Engineer: The target is a TIGR02266 family protein from a Pseudomonadota bacterium, possibly just one domain of it, and the binder is a nanobody.

Target sequence: MSGEAFPSKREHERLPITLTVNYRTDMDFLNAAAKDISLGGMFLKALSPLPEGTELNLCFNIPEIPIEFCVKAEIIWAVSSAEADYEKDCGMGLKFINLSKERSKQLEDYINKKLEI

Starting nanobody: QVQLVESGGGSVQAGGSLRLSCAASGSLSRLRGLGWFRQAPGKEREGVAALNQKHGTTYYANSVKGRFTVSLDNAKNTVYLQMNSLKPEDTALYYCAAAYGWDGPDLSDSRVSYWGQGTQVTVSA

Co-folded model of the target and the binder:
Amino acid sequence: MSGEAFPSKREHERLPITLTVNYRTDMDFLNAAAKDISLGGMFLKALSPLPEGTELNLCFNIPEIPIEFCVKAEIIWAVSSAEADYEKDCGMGLKFINLSKERSKQLEDYINKKLEI
Amino acid sequence: QVQLVESGGGSVQAGGSLRLSCAASGSLSRLRGLGWFRQAPGKEREGVAALNQKHGTTYYANSVKGRFTVSLDNAKNTVYLQMNSLKPEDTALYYCAAAYGWDGPDLSDSRVSYWGQGTQVTVSA
């Protein structure tokens, strides 16, 4: 059995933060609370999350940054309130797709500042 | 609710082997990420090994690759860590961890939903 090695450091630090996220699928416009963010993705709280594999267009604002972030994302895992023991675990994990170099730098700088690294 | 209880820790000479067990009191079937973390004195907690239950893939820290094996016994609802060729630098408190989501090789401790209390492994030179 082969596997991938864990990195010695996390590839992307996760910042605990509550953000209001507006997102669009082919069918719906919705909003949700993100409960963390990293350079590679975020966790959106939802009692009835969308299915794994769904592509979304997200827009959200980060405190202290005067621009709106809009990025495409894919749901890579989801857990509903029927499945989880705790509300904090209900929702969907998103992977960002094609976040621009400029937006990536802005987000990375913000995360590092808030984590004091 | 899932409770995780580790066992199998102890003291062993360098070059020896130990098998850690993590018995779960609830179903693990909905937890995509199952794995082991460790924390040595004065160091940050680090991921050691993980199994993605949906895809059957495993991941290992570079420092343990080839020596440690993570596995799941569904019938016993138990996660194992087989540790071979142990070194003094493997000395640490080892934690079982389970998470609903997993973002590939980076099983983030911030995404862990259930932690065990830890079992001590001490490796003598």

Where is the site?

Analyst: It covers the target's strand residues D36, M42, F43 and I76 to V79, loop residues H12, R14, E52 and E83 to Y86, and helical D89. Numbering runs sequentially along each chain, without an antibody scheme. All structures and binding effects here are computed and would need experiments to confirm them.

Engineer: Each design is compared with the reference, the best so far. What does R32K in the binder's CDR1 do?

Analyst: It ranks worse. R32 forms a salt bridge with the target's E52 and lies against its W77, while the lysine design has no reliable predicted placement. Charge alone seems insufficient, perhaps because arginine's flat guanidinium group suits an aromatic neighbor better.

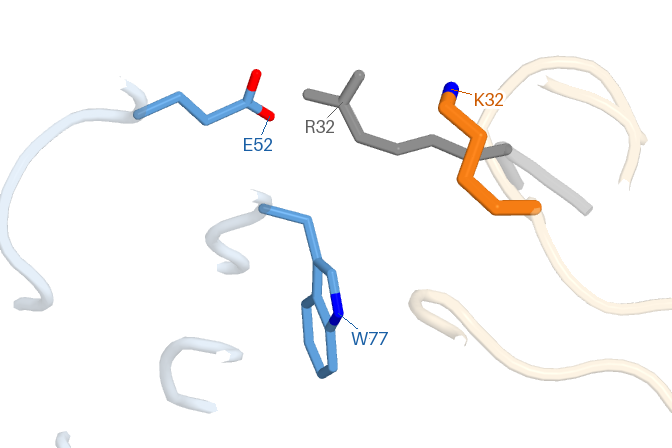
R32K beside the target's E52 and W77, with the old side chain gray, the new one orange and target residues blue. Here and below, any dashes link polar atoms that lie close in one sampled model; some don't hold up in repeat predictions, and the text doesn't count them.

Engineer: And G101D, in CDR3?

Analyst: That is a predicted loss. G101 only grazes the target's W77, and with aspartate the binding mode becomes uncertain. A carboxylate may be hard to accommodate beside that ring.

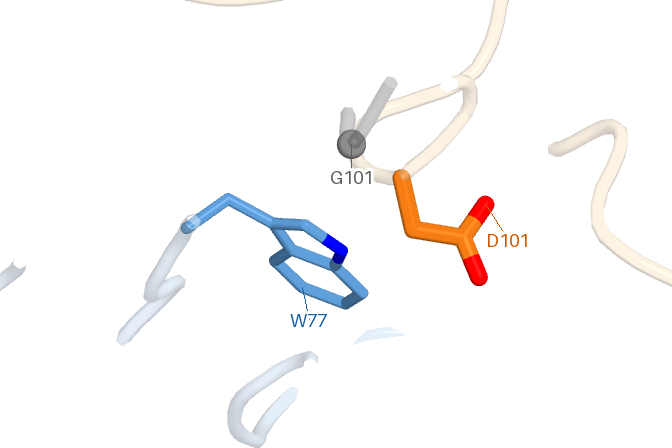
G101D next to the target's W77.

Engineer: What about G101S?

Analyst: It also ranks worse, again without a dependable placement. Serine is small and neutral, so charge can't be the whole explanation. Space near the target's W77 may be tight, or the loop may need glycine's backbone freedom.

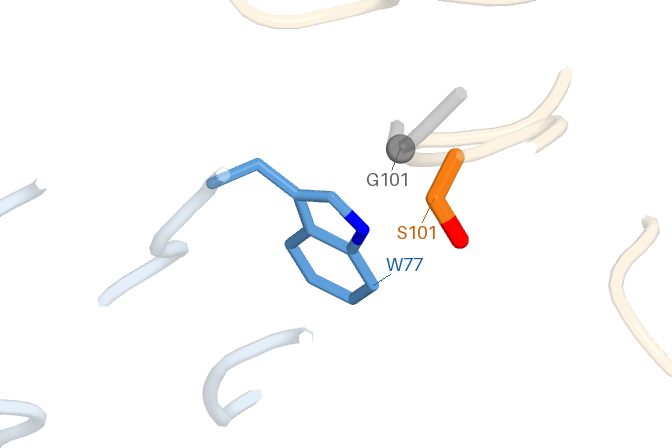
G101S and the target's W77.

Engineer: How does T58S in CDR2 fare?

Analyst: The ranking is essentially unchanged, so T58 stays. Both residues make a backbone-to-backbone hydrogen bond with the target's E4, which doesn't require threonine's methyl group. The binder's K65 also picks up contact with the target's A5, to no evident benefit.

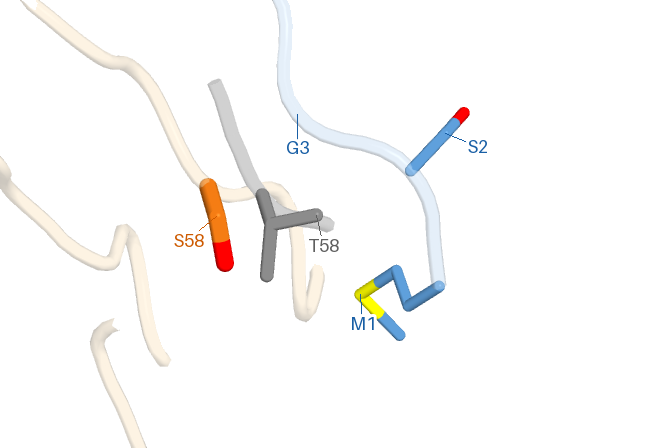
T58S with the target's M1, S2 and G3.

Engineer: What happens with D106E in CDR3?

Analyst: It ranks better and becomes the reference. D106 brushes the target's R10, E11 and H12, whereas the longer glutamate rests against E11 despite their like charges. The binder also shifts: its R111 gains contact with the target's W77, while its Q1 and Y114 lose packing against the target's D85. The predicted gain may come from that repositioning more than from the glutamate's own contact.

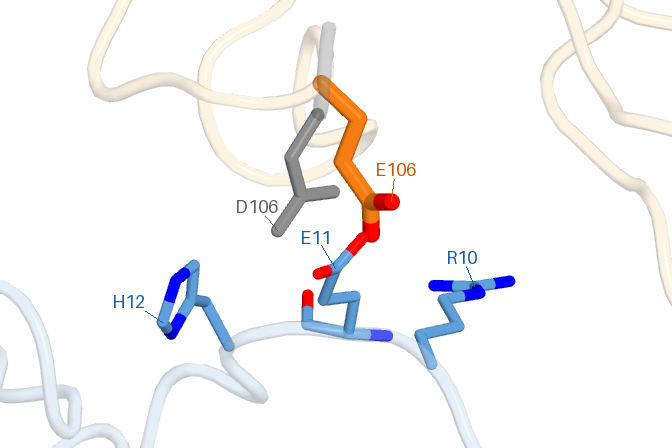
D106E near the target's R10, E11 and H12.

Engineer: With that carried forward, what does the neighboring P105Y do?

Analyst: It comes out about level and isn't kept. Proline skims the target's E11 and H12, and tyrosine settles against H12. Meanwhile the binder's D103 loses packing with the target's R14 and its hydrogen bond to W77, so the changes may cancel.

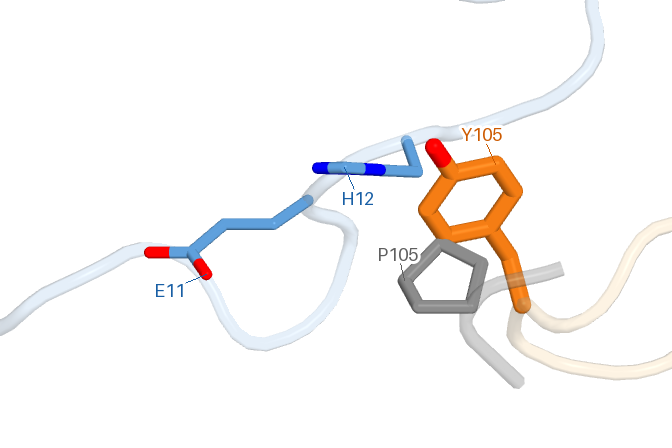
P105Y beside the target's E11 and H12.

Engineer: And G101R?

Analyst: A large predicted loss. Glycine's light contact with the target's W77 gives way to a design with no trustworthy placement. The site has acidic residues that might attract arginine, but its bulk probably doesn't fit here.

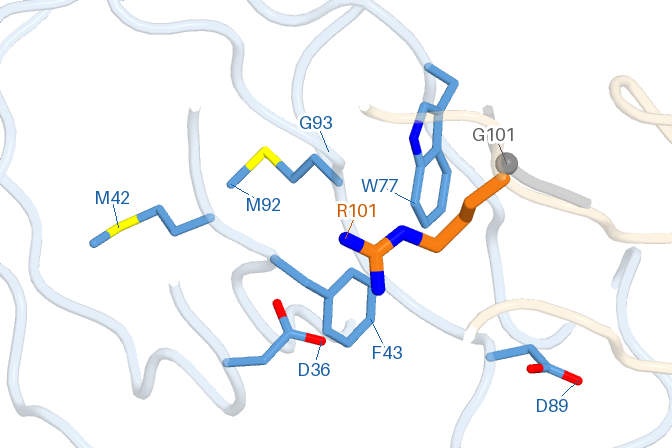
G101R laid onto the earlier design's pose, among target residues including D36, F43, W77 and D89.

Engineer: What about Y100Q, also in CDR3?

Analyst: That design ranks far worse. Y100 nestles against the target's V79, A84 and D89 and hydrogen-bonds to the backbone of D85. With glutamine, no convincing arrangement is predicted. Glutamine can hydrogen-bond too, so the missing piece is probably tyrosine's broad ring or its reach.

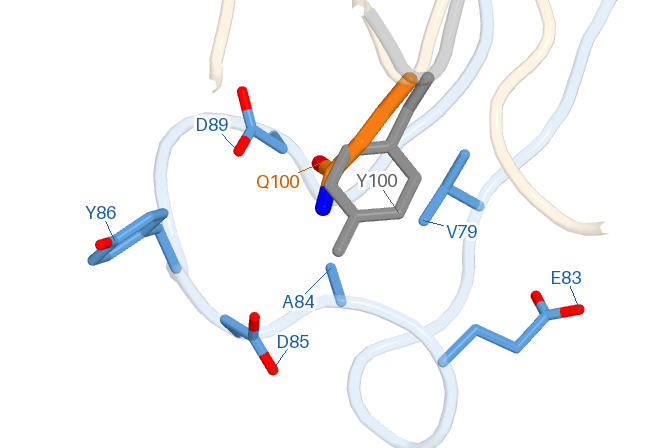
Y100Q laid onto the earlier design's pose, with the target's V79, E83 to Y86 and D89.

Engineer: How does L31F in CDR1 do?

Analyst: It ranks far better and joins D106E in the reference. Neither leucine nor phenylalanine keeps a consistent contact with the target. Elsewhere, the binder's R111 trades contact with the target's F43 for contact with R14. The binder's K54 loses its salt bridge to the target's E52, and the binder's S113 its hydrogen bond to D89. These contacts don't explain the gain, though phenylalanine might support the loops from within.

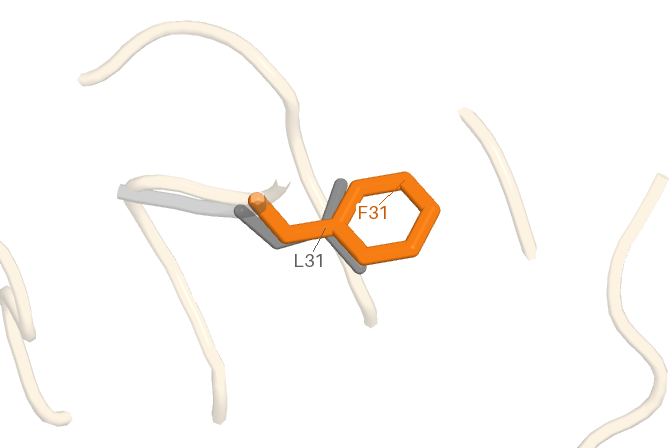
L31F, with no target residue close enough to be drawn.

Engineer: What does W102F in CDR3 give?

Analyst: A predicted loss. W102 lightly contacts the target's I76 and W77, and phenylalanine reaches only W77. The binder's A50, T58 and Y59 gain contacts with F6 or E4 near the target's N-terminus, without making up the difference. The larger ring may fill space or brace CDR3 better.

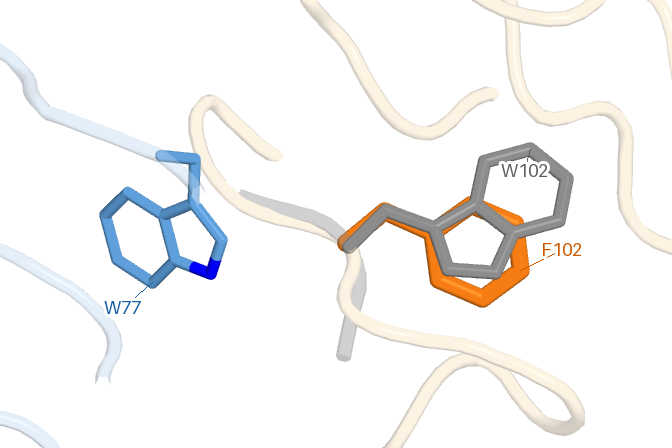
W102F next to the target's W77.

Engineer: And S113V, toward the end of CDR3?

Analyst: This one ranks better, so the reference now carries D106E+L31F+S113V. Serine and valine both just skim the target's D89, so the contacts offer no clear reason. The serine's hydrogen bond is already absent in the L31F design, and valine's preference for an extended backbone may help.

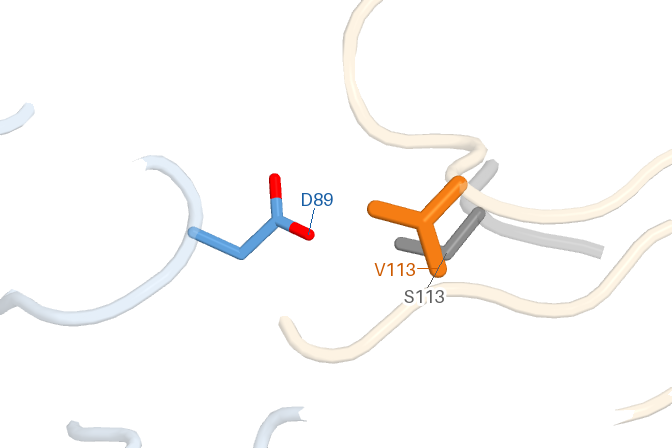
S113V near the target's D89.

Engineer: What happens with G101L?

Analyst: It ranks far worse. Where glycine grazes the target's W77, leucine leaves the binder's position unresolved. A hydrophobic side chain does no better than the polar ones, which again suggests a limit on space or backbone shape.

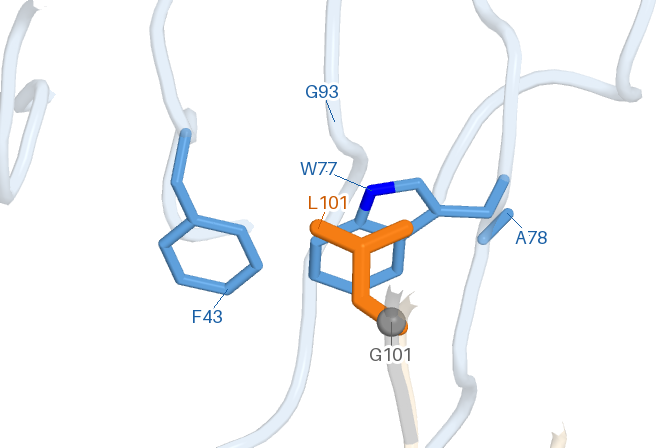
G101L laid onto the earlier design's pose, with the target's F43, W77, A78 and G93.

Engineer: How about R111S in CDR3?

Analyst: The predicted loss is large. R111 forms a salt bridge with the target's D36 and lies against its W77 and R14, while serine holds no lasting contact. The swap removes a like-charge pairing with R14, but arginine's reach, packing and salt bridge apparently matter much more.

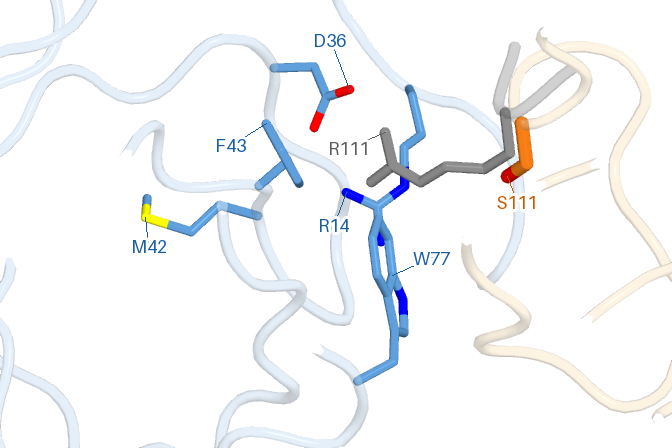
R111S with the target's R14, D36, M42, F43 and W77.

Engineer: And R32S, back in CDR1?

Analyst: It ranks worse. Serine keeps neither the salt bridge to the target's E52 nor the contact with W77, and added packing between the binder's D103 and the target's R14 doesn't compensate. Together with the lysine result, this suggests the position benefits from both arginine's charge and its shape.

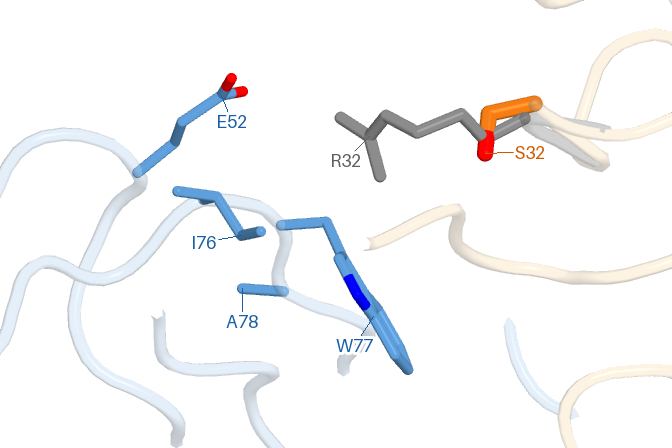
R32S with the target's E52, I76, W77 and A78.

Engineer: What does G101A do?

Analyst: It brings a large predicted loss. Alanine presses against the target's W77, which glycine only brushes. The binder's D103 also gains packing there, and its Y100 meets the target's E83, but the binder's R32 loses its contact with W77. Even a methyl group seems to disturb the arrangement around that ring, so extra contacts need not mean a better design.

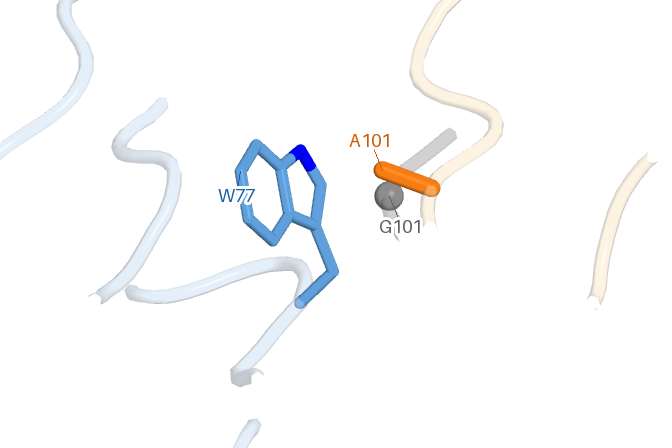
G101A beside the target's W77.

Engineer: Which design is best overall?

Analyst: The one with L31F+D106E+S113V. It ranks far better than the start, and its predicted interface is moderately confident.

Final nanobody: QVQLVESGGGSVQAGGSLRLSCAASGSLSRFRGLGWFRQAPGKEREGVAALNQKHGTTYYANSVKGRFTVSLDNAKNTVYLQMNSLKPEDTALYYCAAAYGWDGPELSDSRVVYWGQGTQVTVSA

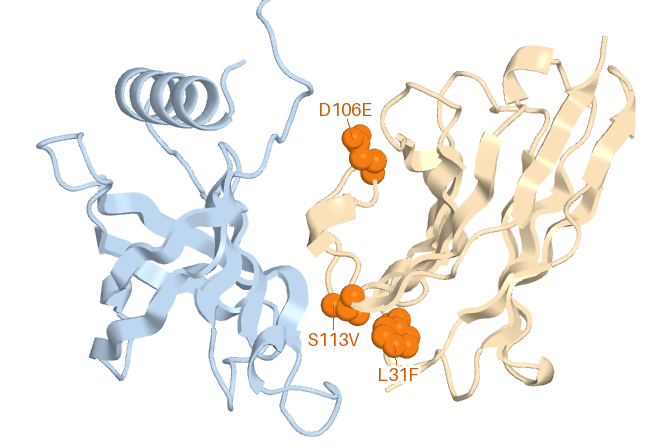
The whole final complex, with the target pale blue, the binder pale orange and the side chains that differ from the start as orange spheres.

Engineer: So what does this target want from a binder?

Analyst: The predictions favor arginines at binder positions 32 and 111, each touching the target's W77 while pairing with an acid, E52 and D36 respectively. They favor tyrosine at 100 against the target's V79, A84 and D89, glycine at 101, and tryptophan over phenylalanine at 102.

In the final model, the binder's D103 also pairs with the target's R14 and hydrogen-bonds to W77. The binder's Q1, R30 and Y114 make polar contacts with the target's E83 to Y86 loop. None of those four is swapped, so their importance is untested.

The predicted gains come from phenylalanine at binder position 31, glutamate at 106 and valine at 113, all outside the main contacts and possibly acting through loop shape or positioning. The predictions argue against adding a side chain at 101, replacing either anchoring arginine with something shorter, or giving up the ring at 100.